# Shaping a minibinder for a CopG domain protein

The target is a ribbon-helix-helix CopG domain-containing protein from Acetobacteraceae.

Target sequence: MKLQIRGYSVANQRSQKKVSKSESLTIRLDPKMRFALEFVARLKGQTITKVIERAVLDMADRTVVEYKNAPEGCDSADWRDFWDVNEGIRALNMARTPETHPTFEEDEILDFVQQHPSYFFRNGYERSFNREYIDVLWPEIEFLLDVWRSTKSTNRGAVVDMMETALAKAGLETPRAGTPPII

Starting binder: GRRSSKKKYFLDEMKDQLIELQEQLAESSDIRRKKKLYKIIDIAEFFIDDIRSGRDGSKARYYLEELKKSDVSDAVIEILADYLEFLDDD

Computed backbone of the complex, before any changes:
């Protein structure tokens, strides 16, 4: 997702190149909020970006999802429980947690993943992702979904063949060739 | 309870370490290092899932031994070892 801070000059858009390895965010701020942000940045000797990041982390650490039936003291989760460097795992973490209000797209991906557990989960673990497989398959996920939508009623093996090929090309042992090691 | 608060400390410590491991994975281009990171990450995730599912700590001994066999990161090993001491003391 790409957002830019509205109301900032062209120089703020050039700052996006400094974070080409990260994402930019655009937020419209009224004058009071812009002044407050600049005030805090000056007093702390920090960039505006660092002030915003700290403020977001402070709020995110206090914004939790409550789980039913979890052990006492372990029944809440914050953003760290949903974060992952892999976009697919982030989407799946959100999708499998109804309290996060998953999007239609997240629900669709989860359904596909759950119908192909050997390709997305550790063998014998229904909640533990096979990260090595997902790192290979996620770049192809939109294409895999397209094939699945068009073939699932007539040839459910078509998408499986594609996933087998992708994993084999990556040099990984595939579900058809054997059972991957699990811990 | 106090026991639940202690489990929360270990849970939070492992979650923080998991984020660090994921950053190392994203920055790595070495296949052998990535395979080690996948294993360490799996174990960290298994530990987190065990705590949240209310299971006891017995699998932490398995996780610790698996990491020692694989000659991998000390940070996750330290968290597991400290957790086992917590269980033995309580």

Every structure and binding effect described here comes from computation rather than measurement.

## The binder's charged face

What happens if the binder's second helix changes aspartate 42 to asparagine, glutamate 45 to tyrosine and arginine 52 to glutamate? Predicted binding is greatly reduced from the starting baseline. The original residues form salt bridges with the target's Arg122, Arg131 and Asp81, respectively. The variant cannot be placed reliably, so lost charge pairing is only a likely explanation.

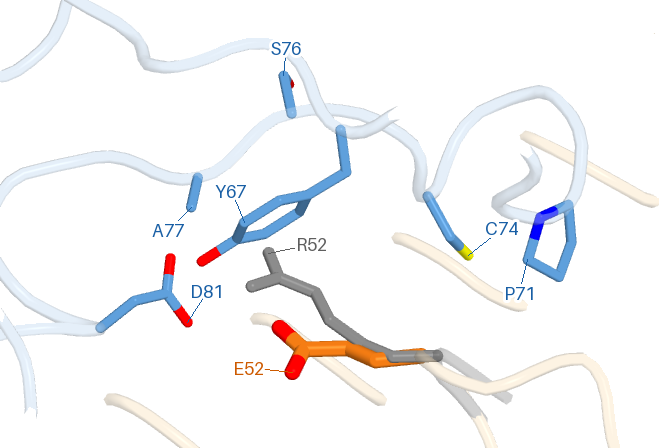
Arginine 52 (gray, old) to glutamate (orange, new), overlaid on the baseline pose near target Ser76, Ala77 and Asp81 (blue). These views use one predicted model apiece and draw its polar contacts as dashes; the text counts only contacts that most of the models share.

How about lysine 39 to alanine and phenylalanine 46 to aspartate, on the same helix? This pair is computed to be favorable and becomes the baseline. Binder position 39 makes no lasting contact either way. Position 46 trades packing against target Tyr125 and Ser128 for a salt bridge with target Arg122, which binder Glu45 now also reaches. That arginine appears to welcome acidic neighbors.

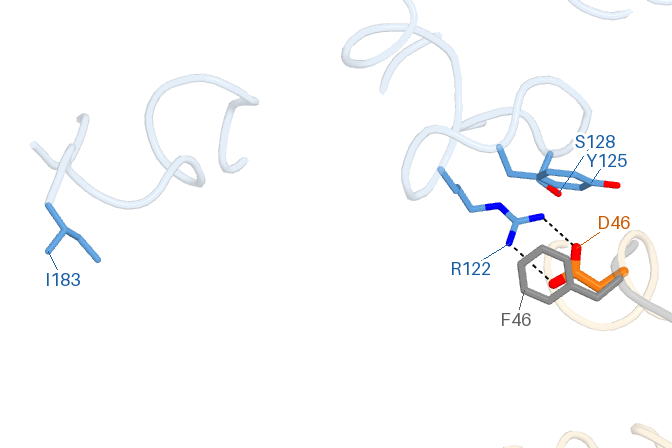
Phenylalanine 46 to aspartate, with target Arg122, Tyr125 and Ser128.

What if the binder gains rings, through glutamine 22 to tyrosine, lysine 35 to histidine and aspartate 42 to tryptophan? The variant is a poorer predicted binder. On the first helix, Tyr22 keeps packing but lacks glutamine's hydrogen bonds to target Asp84 and the Val85 backbone. Binder His35 loses the salt bridge to target Glu132. Binder Trp42 lies against target Arg122, Tyr125 and Ile183, but the bridges from positions 42, 45 and 46 to that arginine disappear. Bulk seems a poor substitute for polar pairing.

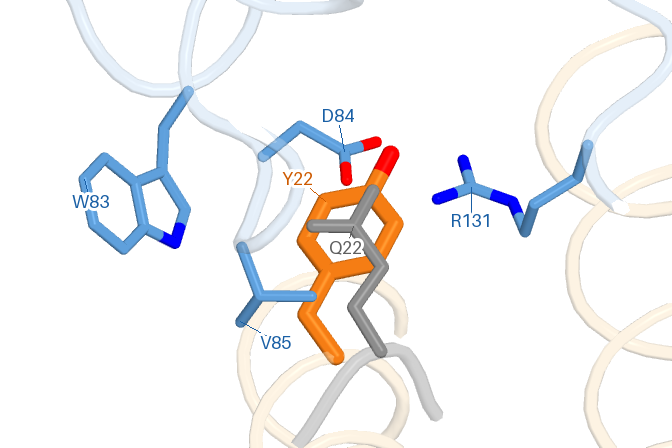
Glutamine 22 to tyrosine, with target Trp83, Asp84, Val85 and Arg131.

What follows from changing the binder's lysine 15 to glutamate, isoleucine 19 to alanine, isoleucine 41 to methionine and glutamate 45 to glutamine? Predicted binding is sharply reduced, and no dependable pose emerges. In the baseline, these isoleucines rest against target Arg80 and Arg131, respectively. Plausibly, an acid at 15 repels its former partner, target Asp81, while a neutral 45 forfeits bridges to target Arg122 and Arg131.

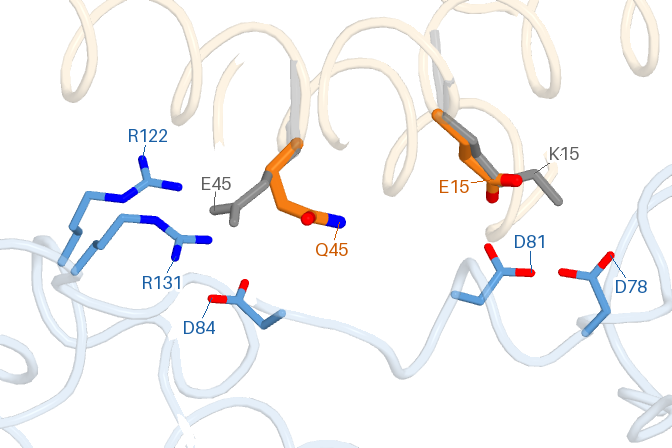
Glutamate 45 to glutamine and lysine 15 to glutamate, overlaid on the baseline pose near target Asp81, Arg122 and Arg131.

## The target loop around Cys74

How does the binder fare with lysine 7 to asparagine in its first helix, and isoleucine 51 to glycine and arginine 52 to tyrosine in its second? The set is computed to be unfavorable. Positions 7 and 51 lose touch with target Cys74. Binder Tyr52 hydrogen-bonds to the target's Gly73 backbone, giving up arginine's bonds to the Cys74 and Ser76 backbone and its bridge to Asp81. The pose shifts, and glycine may also loosen the helix.

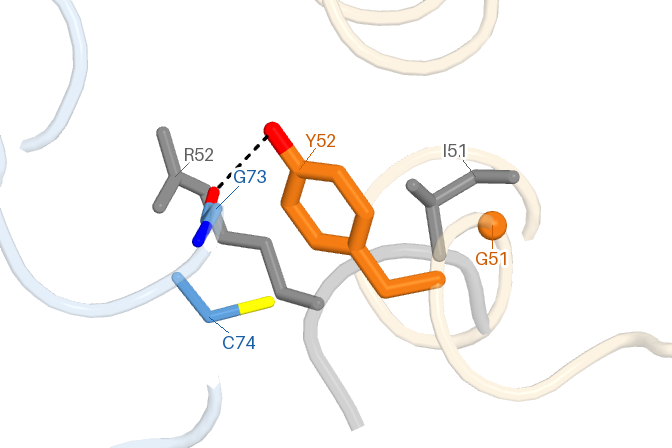
Arginine 52 to tyrosine and isoleucine 51 to glycine near target Gly73 and Cys74, with the old binder overlaid on the new pose.

What of the binder changes lysine 8 to arginine, serine 29 to threonine and isoleucine 51 to leucine? Predicted binding is essentially unchanged, so the baseline stays. Binder Arg8 settles against target Gly73, while position 51 only grazes target Pro71 and Cys74, and loop position 29 remains out of contact. Hydrogen bonds to the target backbone at Glu72 and Cys74 go without evident net cost.

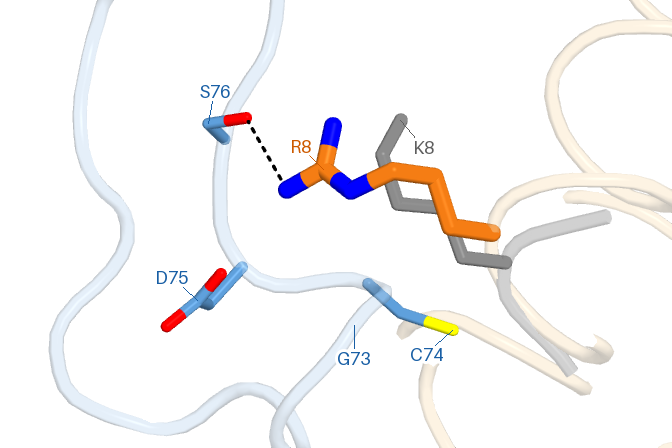
Lysine 8 to arginine, with target Gly73, Cys74, Asp75 and Ser76.

And if lysine 8 to arginine comes with glutamine 24 to aspartate, also on the binder's first helix? Again predicted binding is about the same, and neither change is kept. Position 8 brushes target Gly73 and Asp75, and position 24 has no steady partner. Binder Leu11 and Ile51 lose their packing against target Cys74, which suggests that it contributes little.

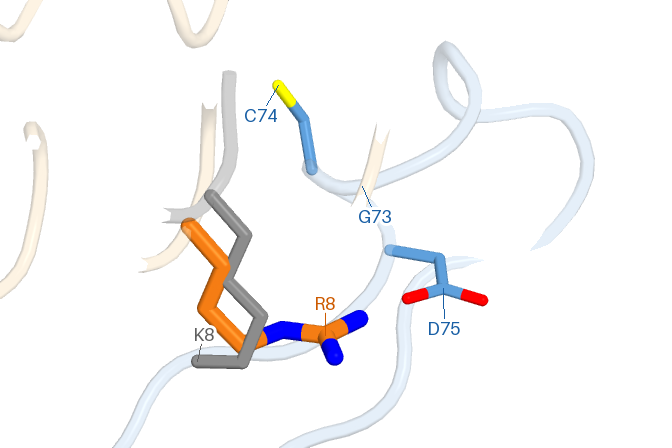
Lysine 8 to arginine, with target Gly73, Cys74 and Asp75.

## The target helices around Asp81 and Arg131

What do lysine 15 to arginine, glutamate 23 to arginine, lysine 35 to methionine and aspartate 42 to alanine do for the binder? They reduce predicted binding. On the first helix, Arg15 bridges to target Asp78 as well as Asp81, though close to the positive Arg80, and position 23 still just skims target Val85. Positions 35 and 42 surrender salt bridges to target Glu132 and Arg122, as does binder Asp16 to target Arg80. These losses may outweigh any gain.

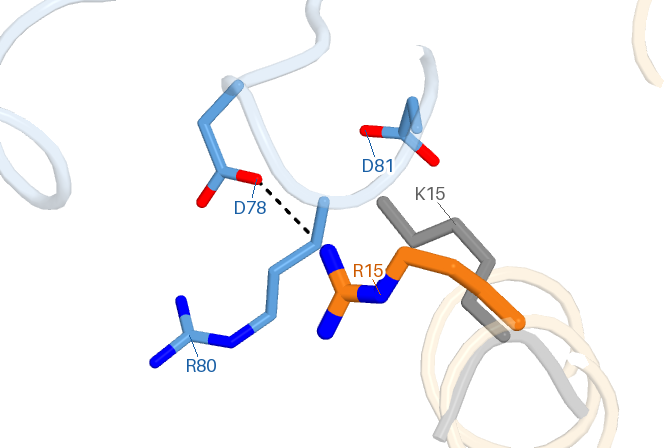
Lysine 15 to arginine, with target Asp78, Arg80 and Asp81.

How about changing the binder's lysine 15 to methionine, isoleucine 19 to leucine, isoleucine 31 to valine and lysine 35 to arginine? The result is a poorer predicted binder. Position 19 adds packing against target Trp83, position 31 stays clear of the target, and position 35 keeps its bridge to target Glu132 without the packing. Binder Met15 lies against target Arg80 and Asp81 but has no charge to pair, and binder Glu45 releases target Arg122. Weaker charge matching is a plausible cause.

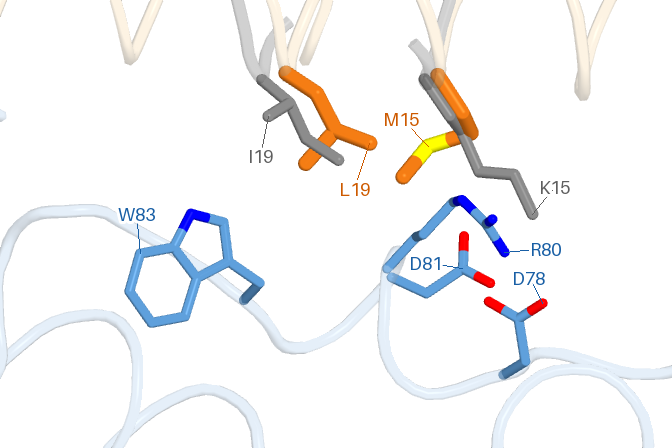
Lysine 15 to methionine and isoleucine 19 to leucine, with target Arg80, Asp81 and Trp83.

Where do glutamine 22 to serine, isoleucine 41 to arginine and arginine 55 to isoleucine take the binder? They are computed to be strongly unfavorable, leaving its placement uncertain. Serine may be too short for glutamine's hydrogen bonds to target Asp84 and Val85, and position 41 would bring a positive charge to target Arg131. Loop position 55 has no steady contact to lose.

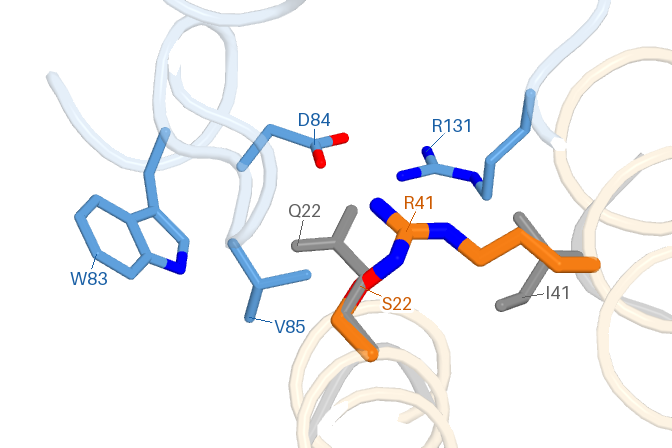
Glutamine 22 to serine and isoleucine 41 to arginine, overlaid on the baseline pose near target Asp84, Val85 and Arg131.

What if the binder combines lysine 15 to tyrosine, glutamine 22 to threonine, tyrosine 38 to aspartate and arginine 52 to tyrosine? It becomes a much poorer predicted binder, with no trustworthy pose. The charges at 15 and 52 that pair with target Asp81 are gone, as is the glutamine that bonds to target Asp84. Binder Tyr38, on the second helix, normally leans on target Arg131 and Glu132 and hydrogen-bonds to Asp135. An aspartate there could be repelled by those acids.

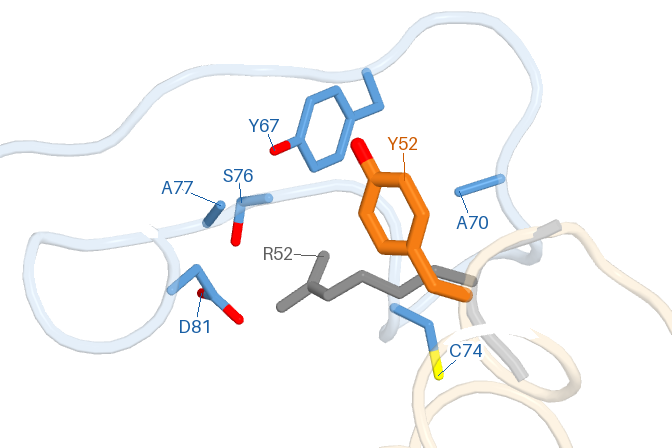
Arginine 52 to tyrosine, overlaid on the baseline pose near target Cys74, Ser76 and Asp81.

## The ends of the binder's first helix

What comes of serine 4 to alanine, lysine 7 to isoleucine and glutamate 23 to tyrosine along this helix? Predicted binding is improved, and this variant is the new baseline. Binder Ala4 swaps a hydrogen bond to the target's Glu72 backbone for packing, binder Ile7 joins it, and binder Arg3 gains a salt bridge to that glutamate. Binder Tyr23 turns a glancing contact with target Val85 into a fuller one. These gains apparently outweigh some lost packing at target Cys74 and Arg80, though no single change can take the credit.

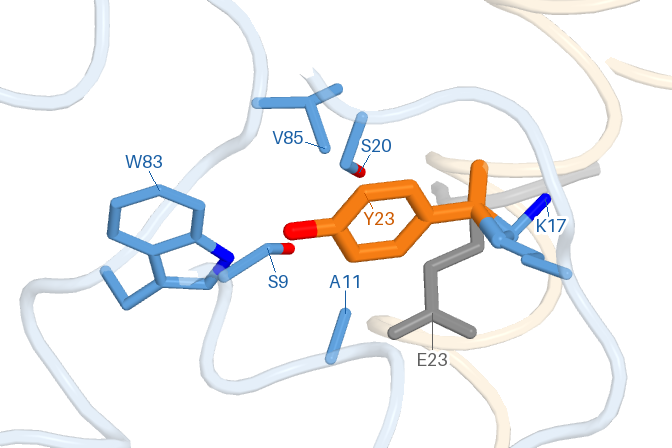
Glutamate 23 to tyrosine, with target residues including Trp83 and Val85.

What about glutamine 24 to aspartate, together with aspartate 88 to alanine on the binder's fourth helix? Predicted binding is about unchanged, and the baseline holds. Neither position engages the target before or after. Binder Arg3 loses its bridge to target Glu72, so that pairing may be dispensable.

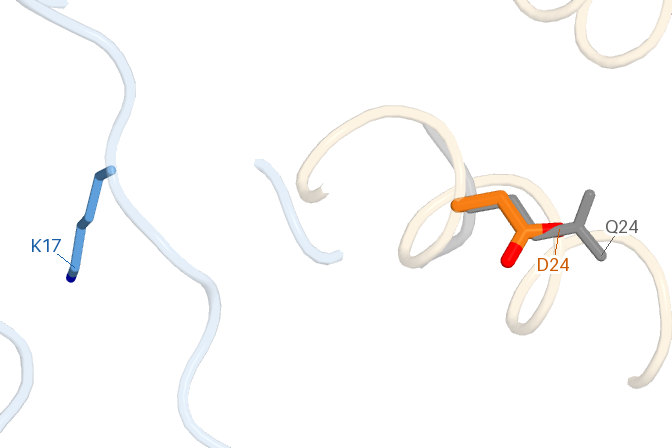
Glutamine 24 to aspartate, with target Lys17.

## Across the binder's first and second helices

How does the binder respond to lysine 15 to arginine, isoleucine 41 to tyrosine, aspartate 49 to asparagine and arginine 52 to lysine? It is a better predicted binder, and all these changes enter the baseline. Binder Arg15 again spans target Asp78 and Asp81, and binder Tyr41 adds a hydrogen bond to its packing against target Arg131. Position 49 exchanges a salt bridge with target Arg127 for packing and hydrogen bonds to that residue's backbone and to Ser128. Position 52 still meets target Cys74 but releases Asp81, while binder Glu45 leaves both target Arg131 and the like-charged Asp84. The added polar contacts may more than repay the lost bridges.

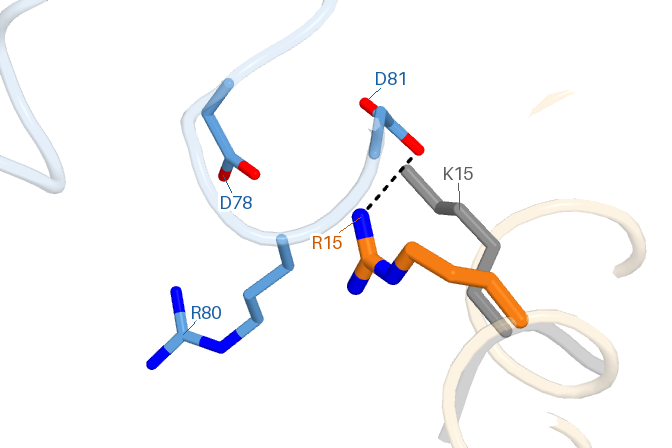
Lysine 15 to arginine, with target Asp78, Arg80 and Asp81.

What happens with alanine 4 to histidine, isoleucine 7 to arginine and tyrosine 23 to lysine in the binder? Predicted binding is greatly reduced. Although position 4 rests against target Glu72, position 7 keeps only a faint contact there, and position 23 leaves target Val85. Binder Arg3 and Lys8 also lose contacts with the target's Glu72 and Gly73. Both ends of the helix seem to suit uncharged packing at the changed sites.

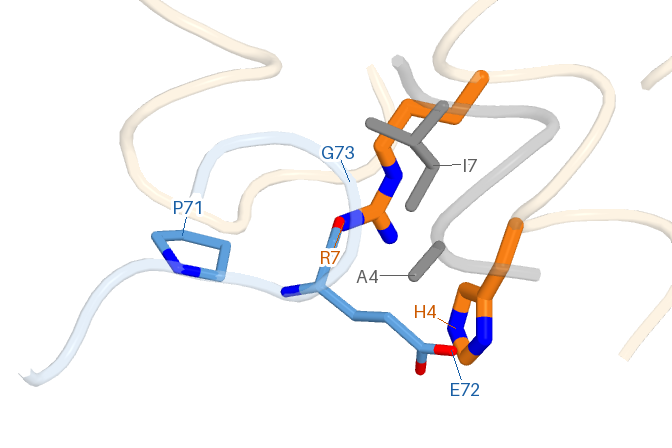
Alanine 4 to histidine and isoleucine 7 to arginine, with target Pro71, Glu72 and Gly73.

And the binder changes arginine 3 to isoleucine, arginine 15 to lysine and tyrosine 41 to leucine? Together they are computed to be unfavorable. Position 3 loses its bridge to target Glu72, position 15 keeps target Asp81 but drops Asp78, and leucine cannot hydrogen-bond to target Arg131. Binder Glu45 and Lys52 form bridges to target Arg131 and Asp81, apparently without making up the difference.

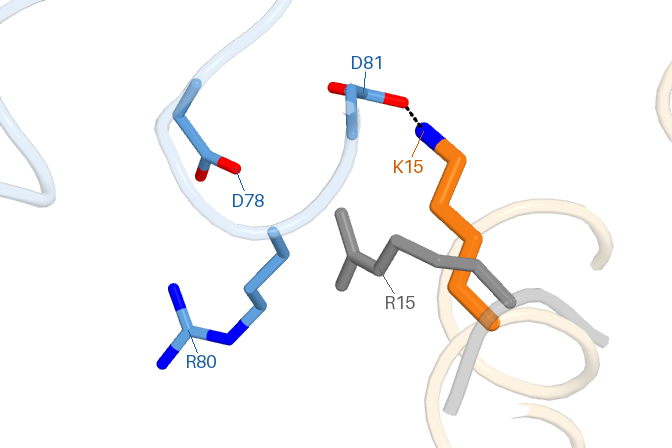
Arginine 15 to lysine, with target Asp78, Arg80 and Asp81.

What is the effect of changing the binder's leucine 11 to phenylalanine, arginine 15 to glutamate, glutamate 45 to aspartate and lysine 52 to asparagine? The variant is a far poorer predicted binder. Its pose moves, and positions 11, 15 and 52 lose contact with the target stretch from Gly73 to Asp81. Binder Asp45 scarcely reaches target Arg122 and Ser128. Repulsion at 15 and a shorter reach at 45 are reasonable suspects.

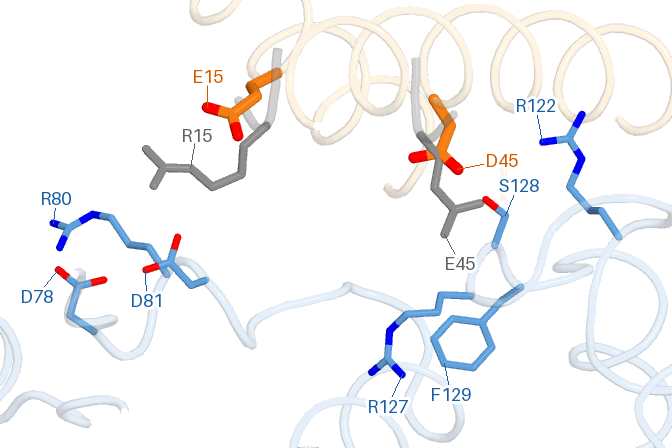
Glutamate 45 to aspartate and arginine 15 to glutamate, with target Asp78, Asp81, Arg122 and Ser128.

How do isoleucine 7 to valine, aspartate 42 to glycine, glutamate 45 to arginine and, on the binder's third helix, lysine 59 to phenylalanine fare? They are computed to be highly unfavorable. Position 7 retains target Gly73 but not Glu72, and position 59 loses a light touch on target Tyr125. Probably more important, positions 42 and 45 no longer bridge to target Arg122, and binder Arg45 sits near the like charge of target Arg96.

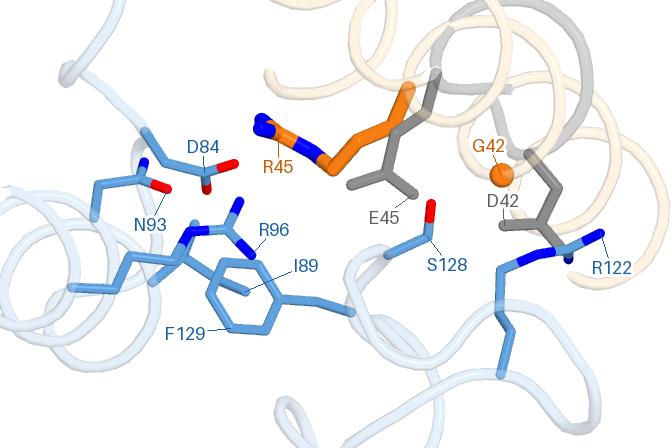
Glutamate 45 to arginine and aspartate 42 to glycine, with target Arg96, Arg122, Ser128 and Phe129.

## The whole interface

The best design is a far better predicted binder than the start, with a confidently modelled interface. It carries Ala4, Ile7, Arg15, Tyr23, Ala39, Tyr41, Asp46, Asn49 and Lys52.

Final binder: GRRASKIKYFLDEMRDQLIELQYQLAESSDIRRKKKLYAIYDIAEDFINDIKSGRDGSKARYYLEELKKSDVSDAVIEILADYLEFLDDD

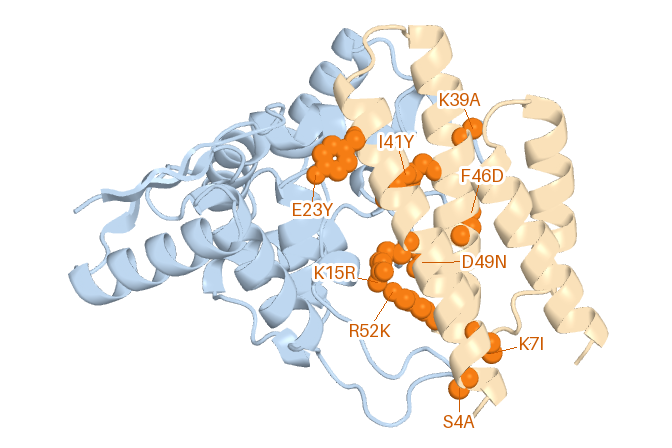
The final complex, with the target pale blue, the binder pale orange and side chains that differ from the start as orange spheres.

What does this target want? The changes come in groups, so each preference is an inference. On the binder, the predictions favor acidic Asp42, Glu45 and Asp46 around target Arg122, and a positive residue at 15, preferably arginine, facing target Asp78 and Asp81. They also favor lysine at 35 for target Glu132, and lysine or arginine at 52 near target Cys74.

Hydrogen bonding suits binder Gln22 at target Asp84 and Val85, binder Tyr38 and Tyr41 at target Asp135 and Arg131, and binder Asn49 at target Arg127 and Ser128. At the edges, the predictions favor packing by binder Ile7 against target Glu72 and Gly73, and by binder Tyr23 against target Val85. They argue against reversing the binder's charges at 15, 45 or 52, removing its acid at 42, shortening or neutralizing Glu45, and trading the hydrogen bonds of Gln22 for bulk.